Client: A tryptophan sits on a helix beside the strands of my target site, on the Streptococcus arginine repressor. I have a 68-residue minibinder for it.

The target is: MRHSNADKDQRQALIRALIQGQPVRGQKEIRDYLEAQGILATQATVSRDLKEMGVLKGPDAAYQFQASAKKSPILELAVQNQMISLRVVPGQALLLKREIWARFSKDLFSILSDDDTVLLILKKGVEPSLLKHSLEKW

The starting binder is: SSPLFQWLVRFMRRQLARKRRRWLRTGTEHARRRYLLDQSKAARVMLYLLGEPDDDDAPDPDPDLDAD

The predicted pose of the binder on its target:
């Protein structure tokens, strides 16, 4: 009843869980995790799995999913005084607004959104460059 | 005034108009409340941007009030 595809699915699910749960910077860490779960995989097998899953190393040298690395809806960013304007993939602004508020509400006087725009109004005394840097890495 | 401030004014006018139209179309208390909360938010934002800094100013409430 068991097939190699089912074993592959289980292996890739474990790799996904590991990468999503913590920063992973090397294949040895992946292979050690799989071995602890009772799965022996060669370096070539893990390399192929990562490729098939769309996993790449990001700027911090940690593995991340290519889709996850490209999930930022922010298309453009502009700063003027205590306001930061974000142009956003149409239809995704409301979710982005909620996410930004959850992270930065202590720094914001208000946040507003349209279909394709999110506007942050910063509290006076908050340096806009700090939020700008975080938003550029979103 | 600055381009971003002009954008903000146009944005708030569009949101108020959209919420007012919904209220007039549906006649519901929910739609009325959403429109009045947007009016209050617009006033708070404009007063904040034009007023003197004050550490005691209350921040905006939960931004999800902008959702339909």
């Amino acid at each position: 009843m068991r097939h190699s595809n089912a074993d592959k699915d289980q292996r890739q699910a474990l790799i996904r869980a590991l990468i999503q749960g913590q920063p992973v910077r090397g294949q040895k860490e992946i292979r050690d995790y799989l071995e602890a779960q009772g799965i022996l995989a060669t370096q070539a097998t893990v390399s192929r799995d990562l490729k098939e899953m769309g996993v790449l190393k990001g700027p911090d040298a940690a593995y991340q999913f290519q889709a996850s690395a490209k999930k930022s809806p922010i298309l453009e960013l502009a700063v003027q005084n205590q306001m930061i304007s974000l142009r956003v993939v149409p239809g995704q602004a409301l979710l982005l607004k909620r996410e930004i508020w959850a992270r930065f509400s202590k720094d914001l006087f208000s946040i507003l959104s349209d279909d394709d725009t999110v506007l942050l109004i910063l509290k006076k005394g908050v340096e806009p460059s700090l939020l700008k840097h975080s938003l550029e890495k979103w | 005034s600055s381009p971003l401030f002009q954008w903000l004014v146009r944005f708030m006018r569009r949101q108020l108009a959209r919420k007012r139209r919904r209220w007039l179309r549906t006649g519901t208390e929910h739609a009325r409340r959403r429109y009045l909360l947007d009016q209050s938010k617009a006033a708070r934002v404009m007063l904040y941007l034009l007023g003197e800094p004050d550490d005691d100013d209350a921040p905006d409430p939960d931004p999800d009030l902008d959702a339909d």

Consultant: Every structure and binding effect here is a computational judgment from a predicted interface, with nothing measured. The binder's first two helices lie against the target's strands, and a long loop leads to a third helix near target K97 and W101. This design is the current lead.

Client: Would P3L/Y48D strengthen how the binder grips the target?

Consultant: No, the predicted grip is far weaker, and the mutant has no reliable placement. Binder P3, in the first helix, only grazes target Q80, while Y48, in the second, lies against target F109, I121 and K124. Putting a charge on that largely greasy patch is the likelier problem, though neither change is isolated.

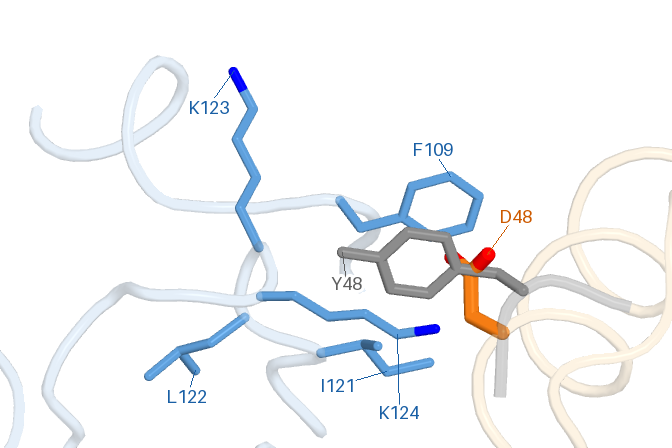
Y48D on the earlier pose, with the old side chain gray, the new one orange, and target residues including F109, I121 and K124 blue. Dashes in these pictures mark polar contacts in a single prediction; the text goes by what most predictions agree on, which may be fewer bonds.

Client: Is Y48T/D60T predicted to strengthen or weaken binding?

Consultant: Predicted to weaken it greatly, again with no dependable pose. Threonine lacks both the broad ring of binder Y48 and the charge of loop residue D60, which hydrogen-bonds to target S110. Both mutants remove Y48, suggesting that its ring matters.

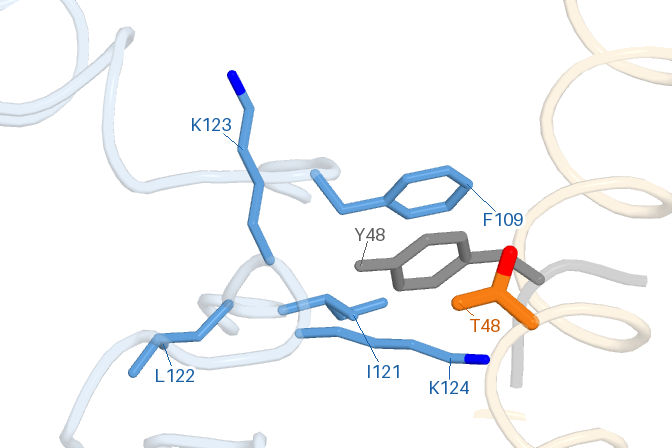
Y48T with target F109, I121 and K124.

Client: What's the binding verdict on D56E?

Consultant: Indifferent: no real predicted change. Neither acid holds a lasting contact from this loop position, and binder D60 lets go of target S110. The starting design remains the current lead.

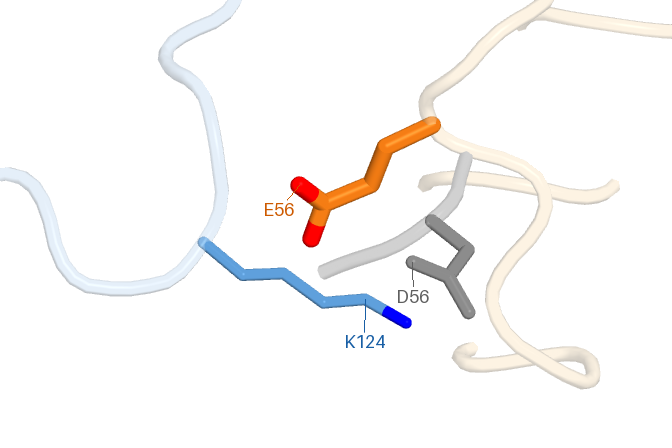
D56E with target K124.

Client: Would D54V tighten the grip?

Consultant: Yes, predicted binding is far stronger, and this becomes the current lead. The loop aspartate has no stable partner, whereas valine rests on target F109, whose ring suits a nonpolar neighbor. Binder R44 also engages F109 and L8 reaches target L112, although P63 leaves target W101.

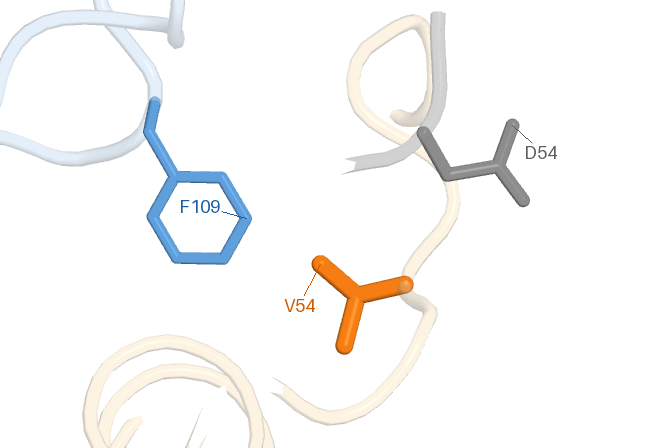
D54V with target F109.

Client: Is D62H expected to strengthen or weaken binding?

Consultant: Expected to weaken it. Binder D62, in the loop, forms a salt bridge with target K97, which a mostly neutral histidine does not replace. Binder D56 also loses its hold on target K123, and R44 its hydrogen bond to target F109.

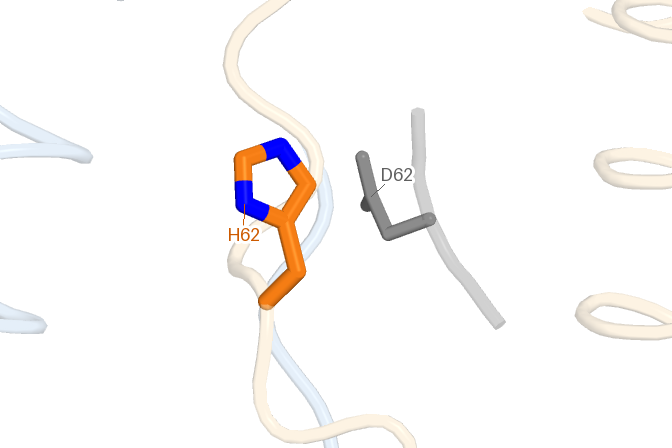
D62H, with no target residue near enough to draw.

Client: What's the verdict on V54W/L65M?

Consultant: Unfavorable: much weaker predicted binding. Tryptophan loses valine's contact with target F109, perhaps through sheer bulk. In the third helix, binder L65 touches target K97, W101 and I111, while methionine keeps only K97. Either loss could be responsible.

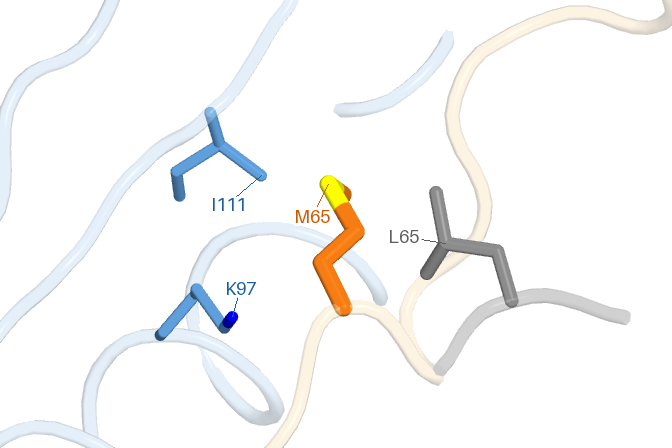
L65M with target K97 and I111.

Client: Would W7Y/V45E strengthen the grip?

Consultant: No, the modelled grip is far weaker, with no trustworthy pose. In the current lead, first-helix W7 covers target T117 and L119, and second-helix V45 meets target I121. Burying glutamate against isoleucine is plausibly costly, but the smaller ring may contribute.

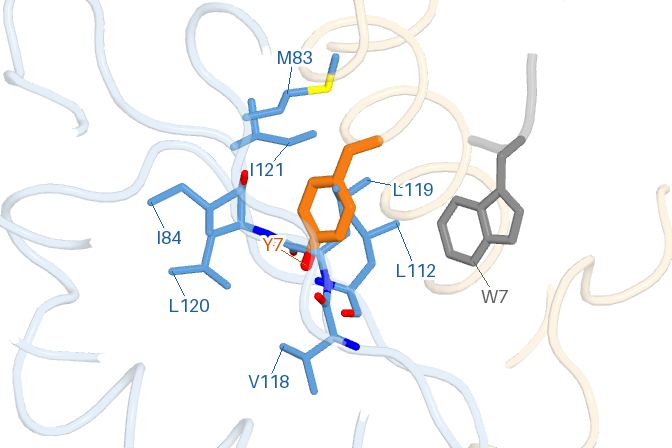
W7Y on the earlier pose, with target residues including M83, L112, L119 and I121.

Client: Is Q39M/E52M predicted to strengthen or weaken binding?

Consultant: Neither; predicted binding stays about the same, and the changes are not kept. Binder positions 39, in the second helix, and 52, in the loop, have no consistent target contact before or after, so the methionines apparently find nothing to cover.

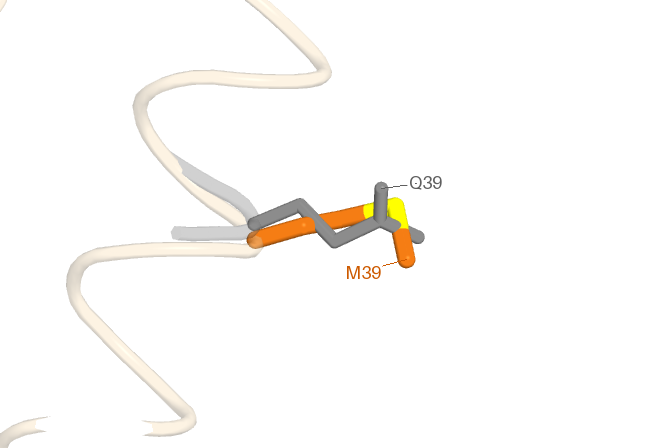
Q39M, with no target residue near enough to draw.

Client: What's the binding verdict on K41L?

Consultant: Unfavorable: weaker computed binding. From the second helix, binder K41 hydrogen-bonds to target S110 and the I111 backbone while lying along L112. Leucine's side chain cannot make those bonds and disengages. The pose shifts, and binder D60 loses target W101 and S110, although A58 and P61 gain contact with W101.

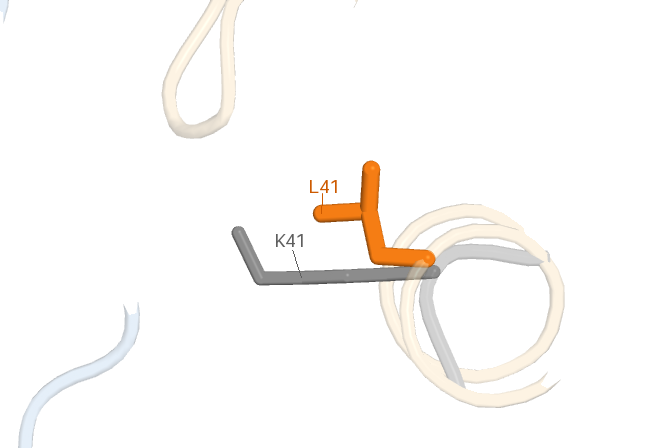
K41L, with no target residue near enough to draw.

Client: Would D56E strengthen the grip now that V54 is present?

Consultant: Yes, it strengthens predicted binding and joins the current lead. Here binder D56 touches only target K123, while the longer glutamate also reaches F109 and K124 and hydrogen-bonds to the K124 backbone. Since the same change is neutral in the starting design, V54 probably positions the loop to use that reach.

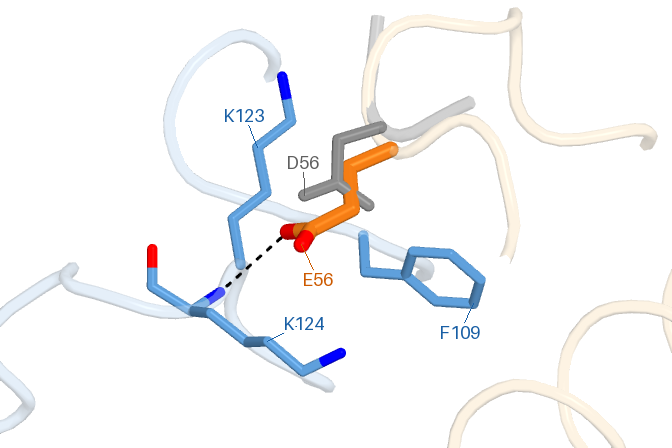
D56E with target F109, K123 and K124.

Client: Is K41M predicted to strengthen or weaken binding?

Consultant: Predicted to weaken it. Methionine removes a positive charge near target K97, but gives up lysine's contacts with S110, I111 and L112. With leucine also falling short, the hydrogen-bonding amine seems worth any repulsion.

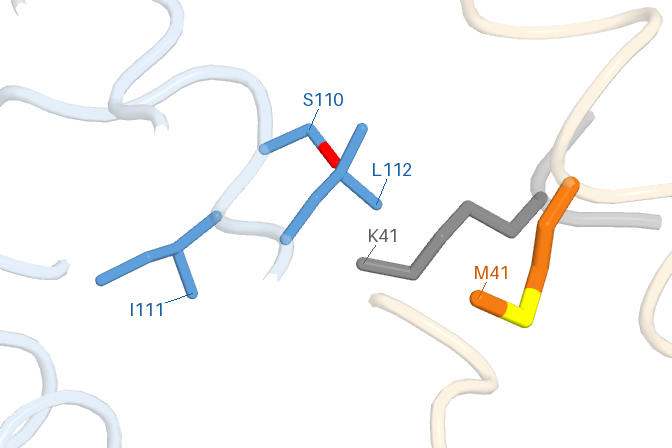
K41M with target S110, I111 and L112.

Client: What's the verdict on D60E/D62E?

Consultant: Unfavorable: far weaker predicted binding. Binder D60 sits against target W101 and hydrogen-bonds to S110 and the I111 backbone, whereas E60 merely skims that area. E62 loses the salt bridge to target K97. Both charges are preserved, so side-chain length appears to matter in this stretch of loop.

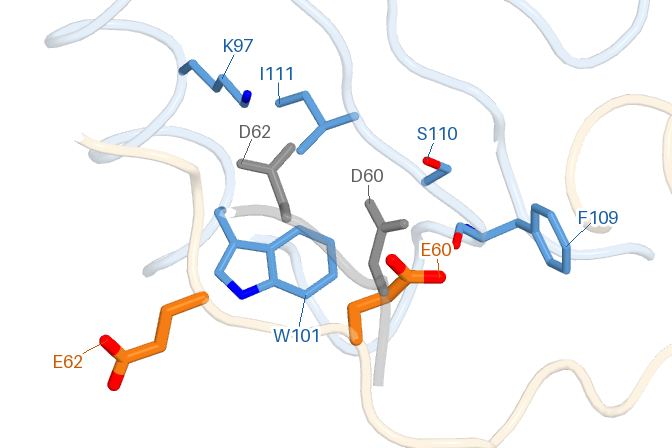
D60E/D62E with target K97, W101, F109, S110 and I111.

Client: Would L8A improve the grip?

Consultant: No, predicted binding stays roughly where it is, and the current lead stands. First-helix L8 nestles against target L112 and L119, which alanine hardly reaches. Those leucine contacts seem dispensable.

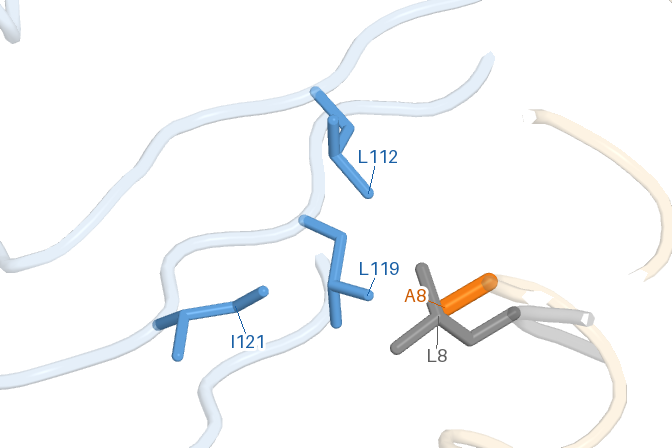
L8A with target L112, L119 and I121.

Client: Is L8A/F11I expected to strengthen or weaken binding?

Consultant: Expected to strengthen it, and both changes enter the current lead. A8 again makes only glancing contact. First-helix F11 lies over target L112, S113 and D114, while I11 meets L119, and binder R18 gains salt bridges to target D114 and D115. Because L8A alone is neutral, F11I makes the difference in this background, perhaps by letting the helix settle nearer those acids.

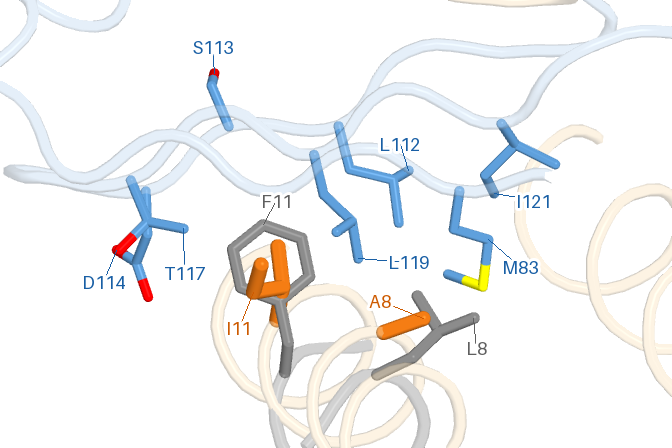
L8A/F11I with target residues including L112, D114 and L119.

Client: What's the binding verdict on R44W/D57Q?

Consultant: Unfavorable: much weaker modelled binding. In the second helix, tryptophan still touches target F109 but lacks arginine's hydrogen bond to its backbone. In the loop, glutamine forfeits binder D57's salt bridge to target K123. These polar links vanish together, so their costs cannot be separated.

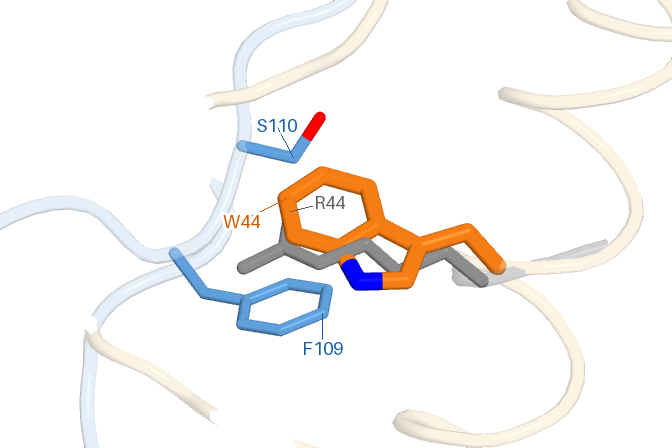
R44W with target F109 and S110.

Client: Would W7E/D60L strengthen the grip?

Consultant: No, predicted binding is about level, so neither is kept. Binder E7 trades tryptophan's packing for a hydrogen bond to target S85. L60 moves from target W101 and S110 to F109, while binder K41 and R44 lose hydrogen bonds. Gains and losses may cancel.

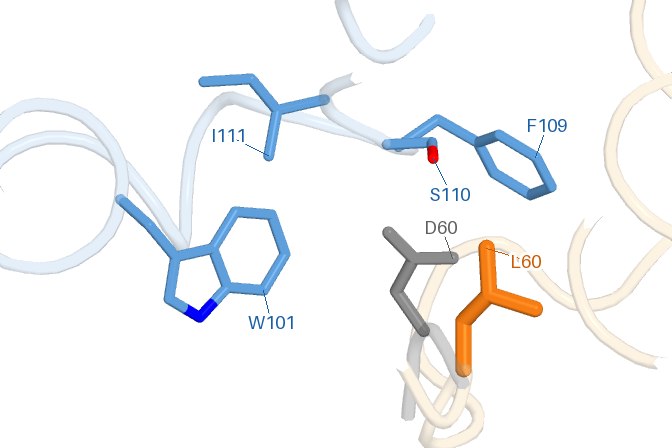
D60L with target W101, F109, S110 and I111.

Client: Is L4N/W7L predicted to strengthen or weaken binding?

Consultant: Predicted to strengthen it, making this the current lead. Early in the first helix, L4 simply rests against target Q80, M83 and S85, whereas asparagine hydrogen-bonds to S85 and the Q80 and M83 backbones. Binder L7 keeps target T117 and exchanges S85 for L119, and V45 regains target I121. The pair seems to match polar and greasy surfaces better, though neither change earns the credit alone.

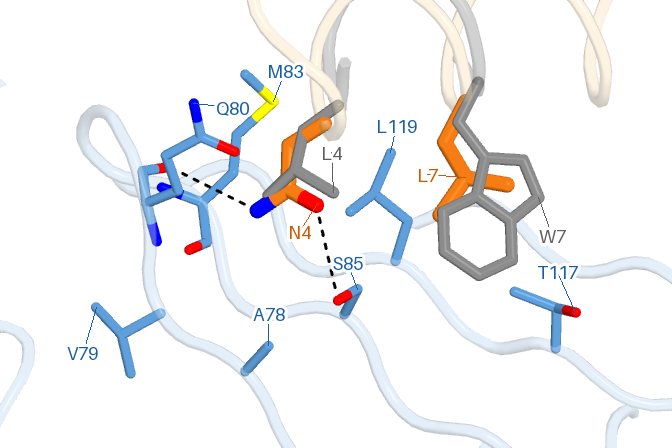
L4N/W7L with target residues including Q80, M83, S85, T117 and L119.

Client: What's the verdict on D60W?

Consultant: Unfavorable: weaker predicted binding. Tryptophan contacts target F109 and bonds to its backbone, but surrenders aspartate's W101 contact and S110 hydrogen bond. Binder K41 also loses its bond to target S110, and Q15 its bond to target D114. Since leucine is tolerated here alongside W7E, bulk may matter as well as the lost bonds.

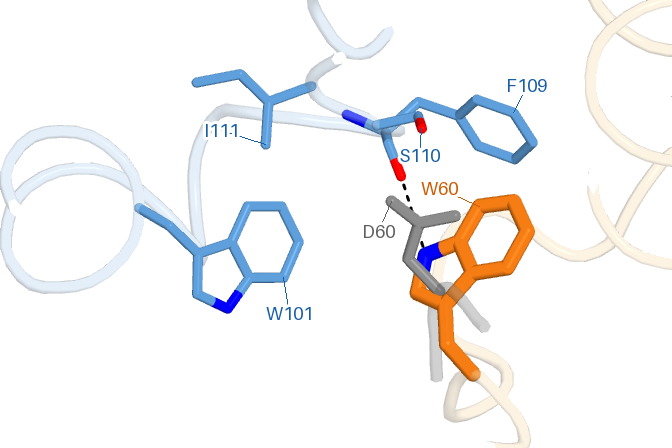
D60W with target W101, F109, S110 and I111.

Client: Would M12L/R44V strengthen the grip?

Consultant: No, the predicted grip is far weaker. First-helix position 12 touches target L112 either way. V44 stays against target F109 but loses the backbone hydrogen bond, as W44 does, and binder I11, Q15 and R18 lose contacts at target D114 and D115. Removing R44 is the likelier cause, though no mutant isolates it.

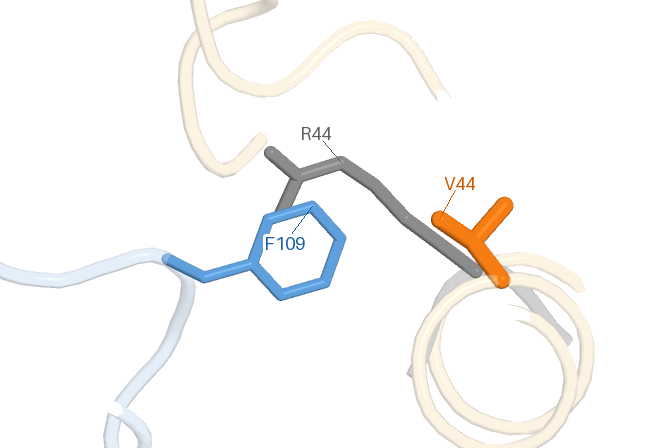
R44V with target F109.

Client: Which design comes out best overall?

Consultant: The one carrying L4N/W7L/L8A/F11I/D54V/D56E. It has a confidently modelled interface and is predicted to bind far better than the start.

Its sequence is: SSPNFQLAVRIMRRQLARKRRRWLRTGTEHARRRYLLDQSKAARVMLYLLGEPVDEDAPDPDPDLDAD

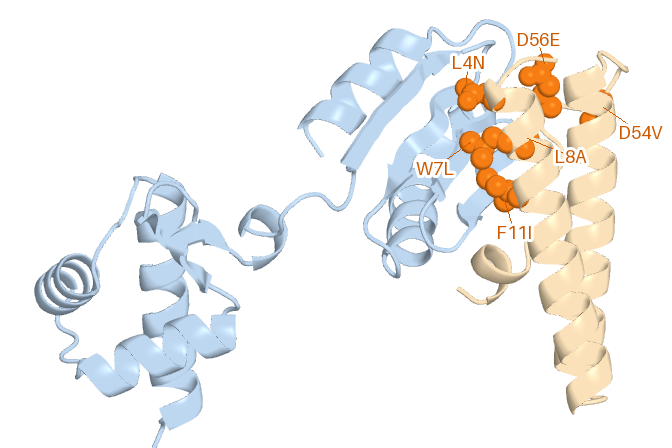
The final complex, with the target pale blue, the binder pale orange, and side chains that differ from the start as orange spheres.

Client: So what does this target want from a binder?

Consultant: Along the first helix, the predictions favor a small hydrogen-bonding residue at 4 for target Q80, M83 and S85, and medium aliphatic side chains at 7 and 11 over target L112, T117 and L119. Alanine suffices at 8, while R14, Q15 and R18 meet the target's acidic D114 and D115 patch.

In the second helix, they favor K41 and R44, long donors that reach the target backbone at I111 and F109, with nonpolar V45 and aromatic Y48 against target I121. The loop does best with a compact hydrophobe at 54 for target F109 and, given that, glutamate at 56. Aspartates at 57, 60 and 62 suit target K123, S110 and K97, and third-helix L65 covers target W101.

The predictions argue against nonpolar replacements at 41, tryptophan at 60 and losing the aspartate at 62. With less certainty, because the evidence comes from paired changes, they also argue against acids at 45 or 48, a bulky ring at 54, and giving up R44 or Y48.